Nanobody design against an actinomycete nucleotidyltransferase domain protein

The starting design was a nanobody that sat across a helix and a neighbouring strand of its target, a nucleotidyltransferase domain protein from Actinomycetes. All complexes described here were modelled, and the binding outcomes are predictions drawn from them, not measurements.

Target sequence: MSGVAGIQRMYALPHEERVLNILRAYGATRARLFGSAARNELTPTSDIDILVEFGKDSGYQAFCKSVDAAVELEQALHRPVDLALSIDPRMWQYIEPDLIELPL

Starting design: EVQLVESGGGLVQPGRSLTLSCAASGFIFRRYTAGWYRQAPGKQRELVAAIYSRNTNYADSVKGRFTISRDNAKNSIYLQMNSLRPEDTALYYCALDLGWTASKGDPYEEYWGQGTQVTVSS

Predicted starting complex, target first:
């Protein structure tokens, strides 16, 4: 995005600023949207899929934060939110083209 | 009321494998954290593995040997235990937590099974 101002693939993330504020409160250091939201194909029942990083937190600490943040996000958005800490390497090539960096 | 039934324990030789199963019944309104815990005689219960959605976490002592998984269609949680060692001998419990928070440090388990015994002996 840095080289071409205002040009980014359109995506659908309901209540984006609230999502970002919750992720920031849990200490997320990076968030990338994928799945139907990133493809602008959300339905009323679609999950919101976010690949998230919690900086230097240990594996256990990151796991705990991902659960708590996901629960809070689901309550805020009234739909399932799937916070992935990693992507299966076999699936990476299929998911990588969809990834959209969220402005944390 | 949620009920959990563990199965698959037994007596095995070191180096062998076992699969533990946990069948959950009852009505559950939301997604939940599932975990396997173990307790050896005279020791405190310890977390072995946890799963929420696609994320997992393991105790250091079992990483690379144990795998937690779940089957939502069967409402079941599994623990694949490979390369078993005598120190894995314990009573293994399945547990569910509907309200885990990071502020507690460890998962807060709301529902527990009766346990299934795993004994690893040469």

Numbering runs sequentially along each chain and follows no antibody scheme. The binder's T33, A50, Y52, N55 and N57 gathered around the target's F63, and N55 also hydrogen bonded to target S66 and the backbone of L83 and L85. Binder R31 formed a salt bridge with target E74, as did binder R54 with D49 and D82. In CDR3, W100 lay against the target's Y60, C64 and V67, while the backbone of T101 and A102 hydrogen bonded to target D68.

The first variant swapped the binder's R to N at position 31, N to I at position 55 and T to H at position 101. Predicted affinity fell sharply. No reliable pose emerged, so only the old contacts offer clues. Isoleucine cannot make the side-chain hydrogen bonds of asparagine, and N31 lacks the charge that paired with target E74.

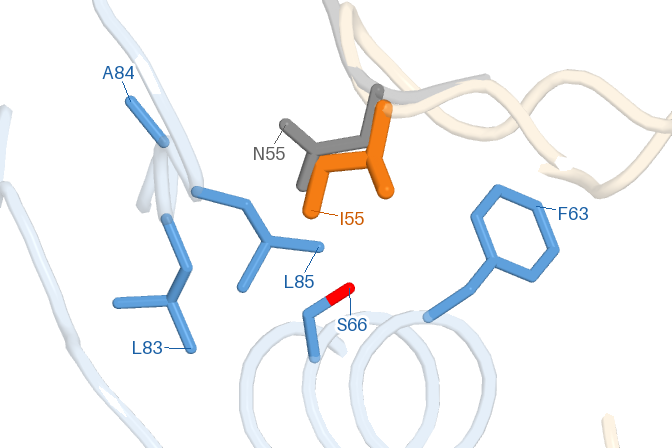
N to I at position 55, overlaid on the earlier pose, with the old side chain gray, the new one orange and target F63, S66, L83 and L85 blue. Only one of the repeated predictions is pictured each time, with dashes for its possible hydrogen bonds; the text follows the consensus of the predictions, so the two can differ.

Swapping T to I at position 33 and R to K at position 54 gave a poorer predicted binder. I33 reached target V67 as well as F63, and binder R30 gained salt bridges to E74 and D82. K54 kept the bridges to target D49 and D82 but lost arginine's packing against F34 and A84. These mixed changes do not clearly explain the decline.

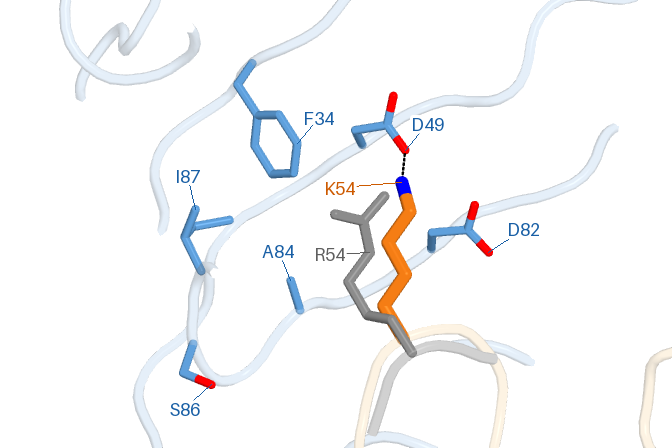
R to K at position 54, beside target F34, D49, D82 and A84.

The combination of A to L at position 50, Y to T at position 52 and S to G at position 53 was computed to be strongly unfavorable. The binder could not be placed with confidence. Leucine may have crowded target F63, while the other swaps removed the ring covering F63 and V67 and the hydroxyl available to D82.

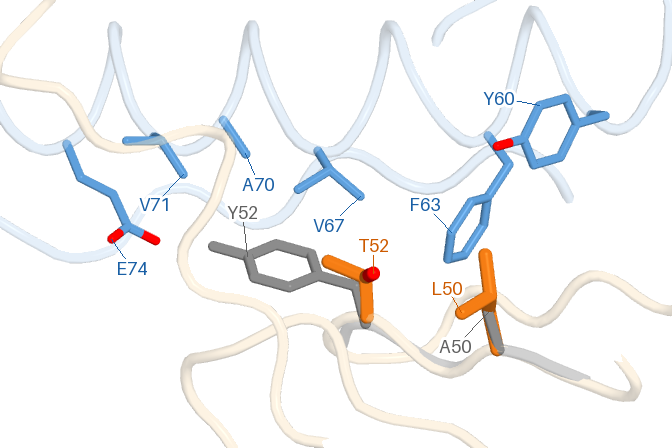
Y to T at position 52 and A to L at position 50, overlaid on the earlier pose near target F63 and V67.

With R to F at position 30, I to F at position 51 and Y to H at position 52, predicted affinity dropped steeply. The resulting pose was uncertain. Of the original residues, only Y52 had made substantial contact, and the smaller, more polar histidine may suit target F63 and V67 poorly. The phenylalanines could also have disturbed the binder's own structure.

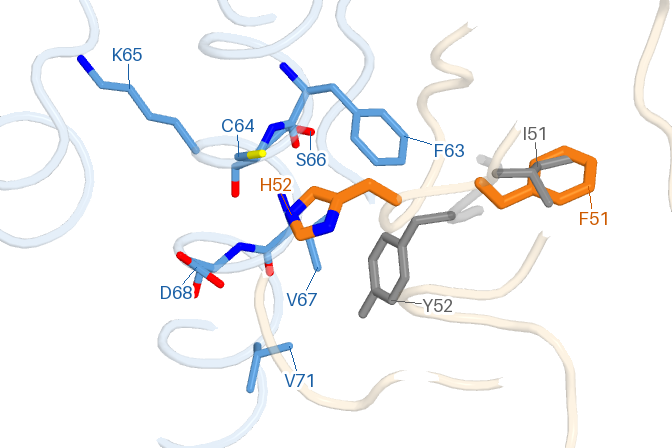
Y to H at position 52 and I to F at position 51, overlaid on the earlier pose near target F63 and V67.

Another variant carried I to Y at position 51, G to W at position 105 and D to M at position 106. It was a much poorer predicted binder, with no dependable pose. The old residues had only grazed target F63 or Y60, so lost contacts explain little. The added bulk may have distorted the loops.

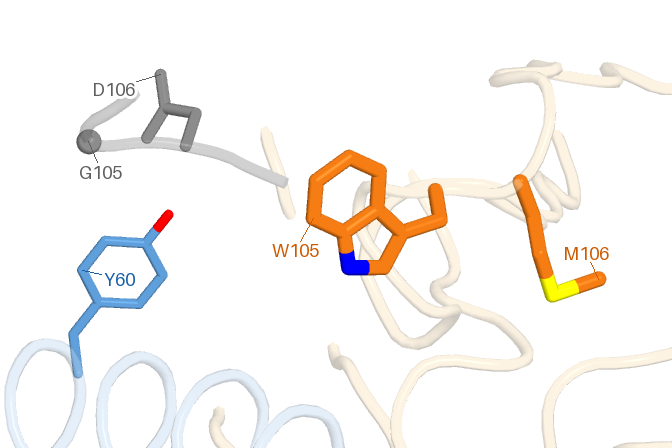
G to W at position 105 and D to M at position 106, overlaid on the earlier pose near target Y60.

Pairing Y to V at position 52 with T to H at position 101 lowered predicted affinity greatly. No convincing complex formed in the model. Valine is hydrophobic but probably too short to replace a ring across target F63 and V67, and histidine may have fitted badly beside target D68.

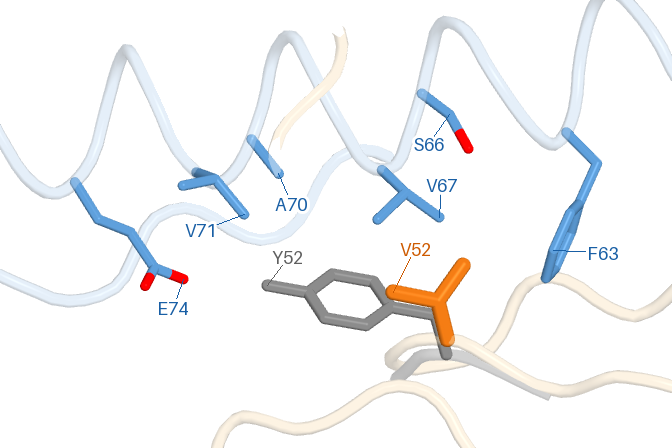
Y to V at position 52, overlaid on the earlier pose near target F63, V67 and A70.

Swaps of R to V at position 31, N to E at position 57 and S to M at position 103 were together computed to be highly unfavorable. The binder's placement was unresolved. Valine could not keep the salt bridge to target E74, and glutamate would have brought a charge against the target's Y60 and F63, both plausible costs.

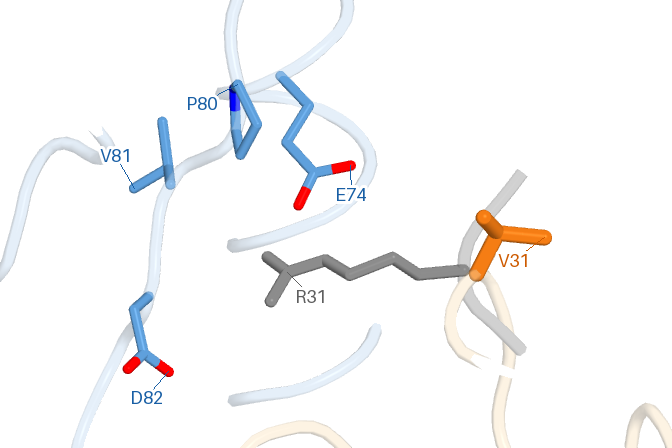
R to V at position 31, overlaid on the earlier pose near target E74, V81 and D82.

Next came R to N at position 54 and N to Y at position 57, and predicted affinity rose. N54 made no lasting contact, giving up the salt bridges to target D49 and D82. Y57 packed against target G59 in addition to Y60 and F63. A ring on this aromatic patch is a likely source of the gain, though neither swap was tested alone. Both were carried forward in the best design so far.

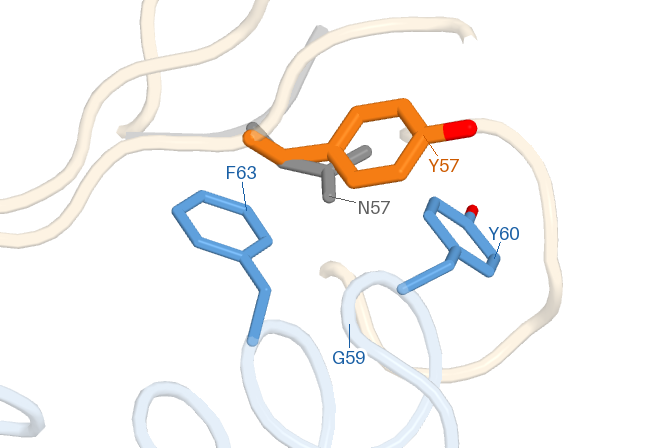
N to Y at position 57, beside target G59, Y60 and F63.

On that background, I to M at position 51, N to W at position 55 and G to E at position 105 produced a far poorer predicted binder. It had no trustworthy pose. Tryptophan probably could not fit where the small amide of N55 had met target S66 and the backbone of L83 and L85.

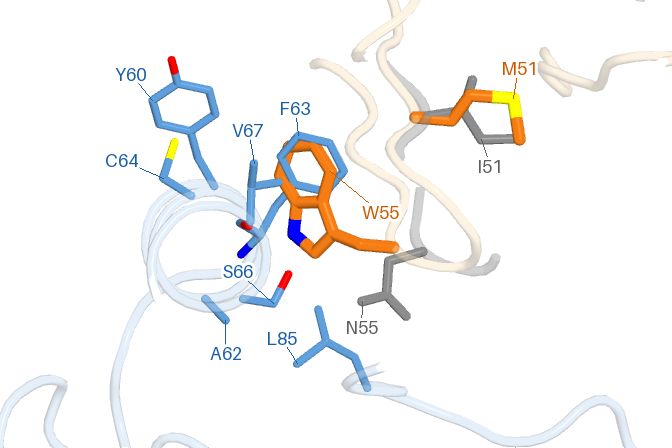
N to W at position 55 and I to M at position 51, overlaid on the earlier pose near target F63, S66 and L85.

A variant with Y to F at position 57, D to K at position 97 and D to L at position 106 was a better predicted binder. F57 retained the contacts with target G59, Y60 and F63, L106 newly rested against target E72, and K97 had no stable partner. Removing two negative charges may have suited this acidic helix, but no swap was isolated.

The pose also shifted. Binder Y52 reached target A70, and W100 gained hydrogen bonds to Y60 and, through its backbone, D68. Binder R31 lost its hydrogen bond to target V81 and a salt bridge it had formed with D82. With all three swaps kept, this became the best design so far.

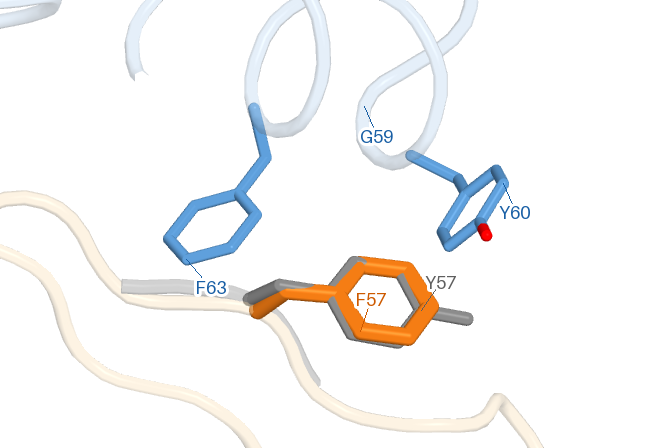
Y to F at position 57, beside target G59, Y60 and F63.

After R to L at position 31, T to L at position 101 and P to V at position 107, predicted affinity fell a long way. The hydrogen bonds from position 101 to target D68 disappeared, as did proline's packing against target V71. L31 only brushed target E74, although binder R30 took over the salt bridge. That compensation suggests the greater cost lay in CDR3.

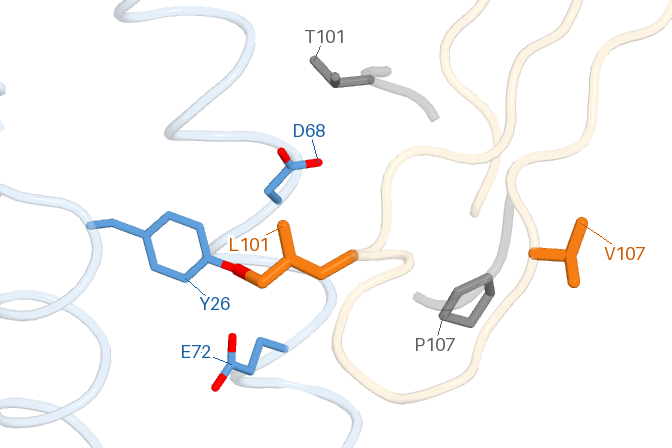
T to L at position 101 and P to V at position 107 near target Y26, D68 and E72, with the old binder overlaid on the new pose.

Changing R to N at position 31 and Y to F at position 52 left predicted affinity about the same, and neither swap was kept. N31 replaced the salt bridge to target E74 with a hydrogen bond. F52 still covered target F63, V67 and A70, suggesting that the ring mattered more than its hydroxyl.

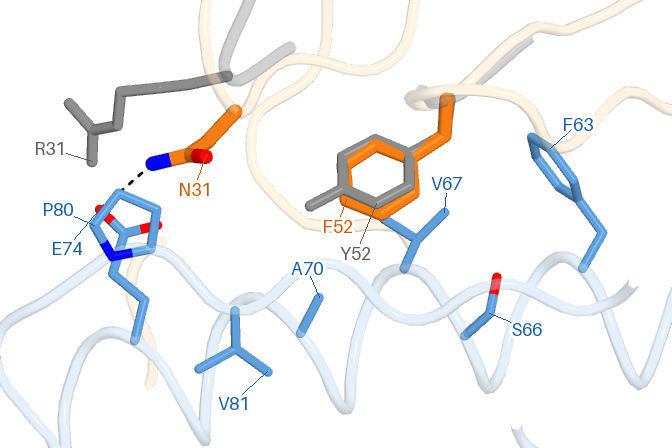
Y to F at position 52 and R to N at position 31, beside target F63, V67, A70 and E74.

The set of R to L at position 31, Y to F at position 52 and S to G at position 53 was computed to be roughly neutral and was not adopted. F52 preserved the ring's contacts, and G53 gave up only a marginal contact with target D82. L31 lay against target E74 while binder R30 supplied the salt bridge, so R31 appeared replaceable.

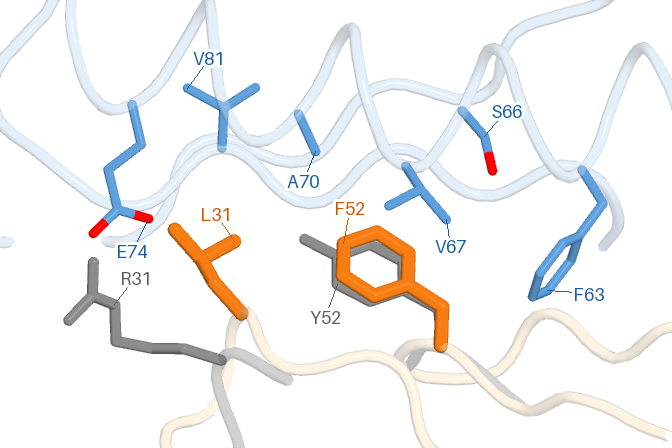
Y to F at position 52 and R to L at position 31, beside target F63, V67, A70 and E74.

Combining R to L at position 31 and S to G at position 53 with T to L at position 101 made a much poorer predicted binder. L101 packed against target C64, K65 and D68 and kept its backbone hydrogen bond to D68, but threonine's side-chain bond was gone. Binder P107 also left target V71, while R30 gained E74 and L106 gained D68. Since the other two swaps had just been tolerated, the loss of threonine is the likeliest cause.

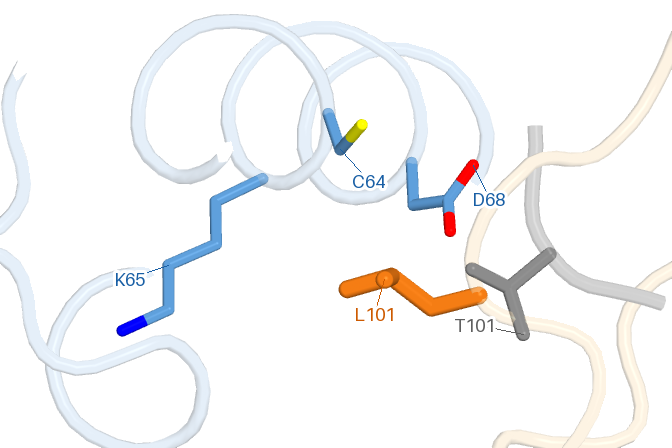
T to L at position 101, beside target C64, K65 and D68.

When Y to F at position 52 accompanied Y to S at position 108, predicted affinity fell. The contacts do not explain this, as F52 held the same target partners and position 108 had no persistent ones before or after. Given the earlier tolerance of F52, Y108 may have supported the binder's own CDR3 shape.

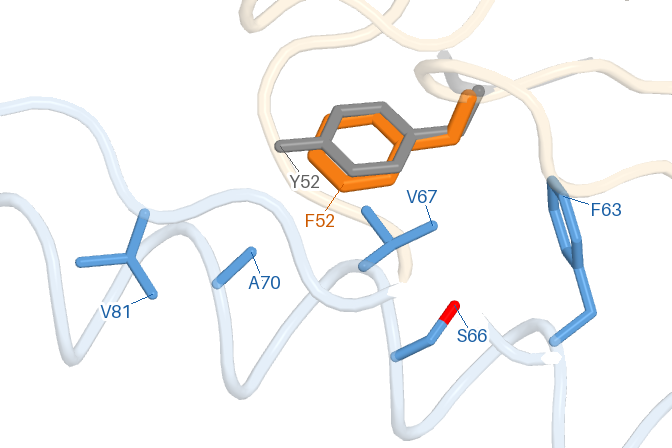
Y to F at position 52, beside target F63, V67 and A70.

A variant bearing F to Y at position 57, L to I at position 98 and G to F at position 105 was a comparable predicted binder, leaving the best design so far in place. Y57 stayed against target Y60 and F63 but lost G59. I98 only skimmed target V71, as leucine had, and F105 found no regular partner. Either ring seemed acceptable at position 57.

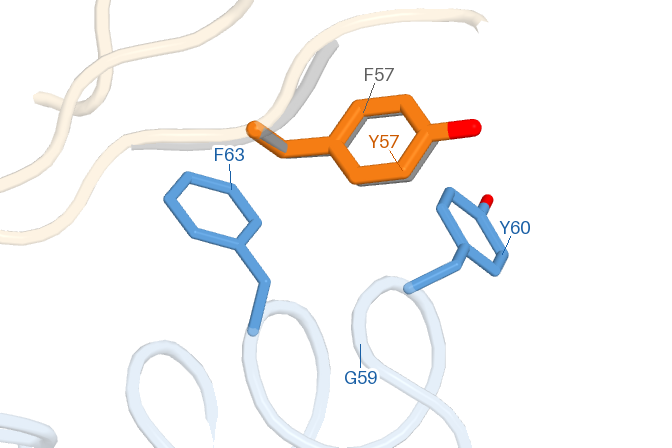
F to Y at position 57, beside target G59, Y60 and F63.

Introducing F to R at position 57, L to M at position 98 and G to S at position 105 was computed to be very unfavorable. No pose was well supported. Positions 98 and 105 had been peripheral, so the likelier problem was a flexible, charged side chain replacing the ring against target Y60 and F63.

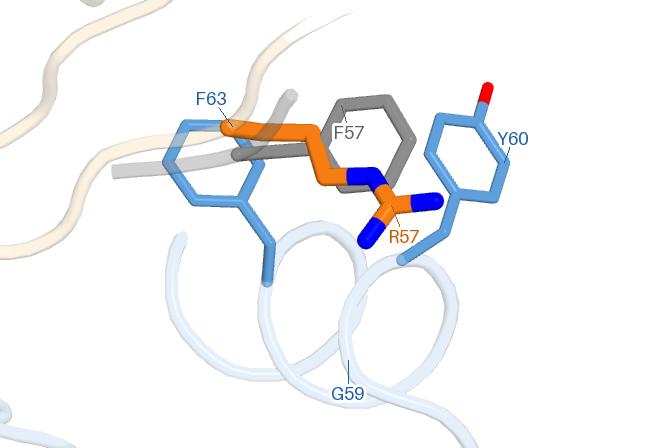
F to R at position 57, overlaid on the earlier pose near target G59, Y60 and F63.

With G to F at position 99, W to N at position 100 and T to Y at position 101, predicted affinity fell heavily. N100 kept none of tryptophan's contacts along the target helix from Y60 to D68. F99 and Y101 leaned on target D68 without hydrogen bonding to it, and binder P107 lost V71. A new salt bridge from binder R30 to E74 apparently could not make up for this.

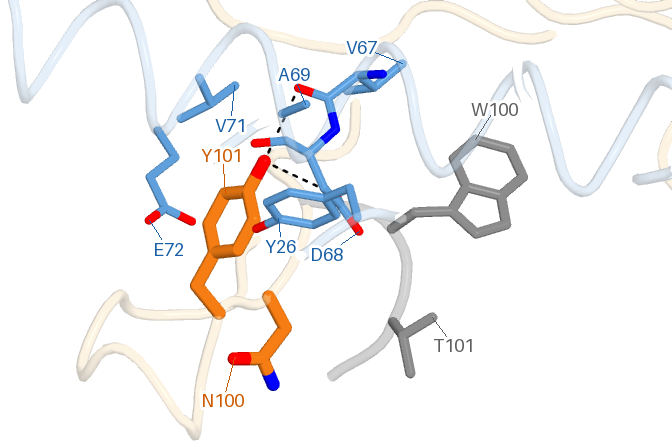
W to N at position 100 and T to Y at position 101 near target V67, D68 and V71, with the old binder overlaid on the new pose.

The best design overall carried R to N at position 54, N to F at position 57 (by way of Y), D to K at position 97 and D to L at position 106. It was a far better predicted binder than the start, with a confidently modelled interface.

Final design: EVQLVESGGGLVQPGRSLTLSCAASGFIFRRYTAGWYRQAPGKQRELVAAIYSNNTFYADSVKGRFTISRDNAKNSIYLQMNSLRPEDTALYYCALKLGWTASKGLPYEEYWGQGTQVTVSS

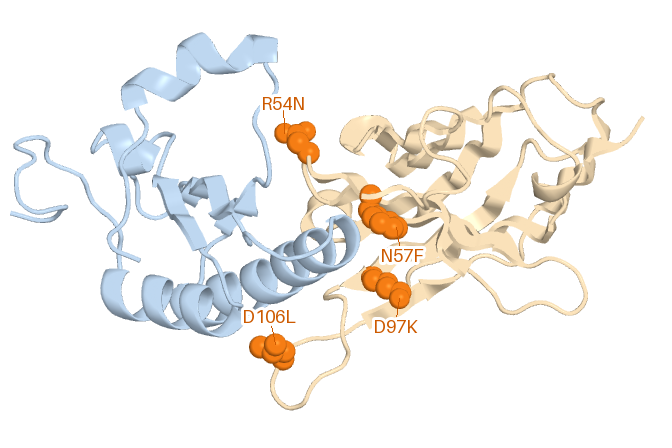
The whole final complex, with the target pale blue, the binder pale orange and side chains that differ from the start as orange spheres.

The predictions favor a binder that covers the target's Y60, F63, C64 and V67 with aromatic side chains: Y or F at binder positions 52 and 57 and W at 100, supported by T33, L47 and A50. Beside that patch they favor small polar residues, with binder N55 bonding to target S66 and the L83 and L85 backbone, and binder T101 holding target D68 through both backbone and hydroxyl. Binder L106 and P107 extend the packing to target E72 and V71. Individual salt bridges seemed less important, since R54 could be given up and target E74 accepted other partners than R31.

The predictions argue against small or polar replacements for the ring at binder position 52, charge at 57, bulky residues at 55 or 101, and the loss of W100. Variants that altered I51 or Y108 also fared poorly, although those residues made little or no target contact. Every variant combined several swaps, so these preferences remain inferences.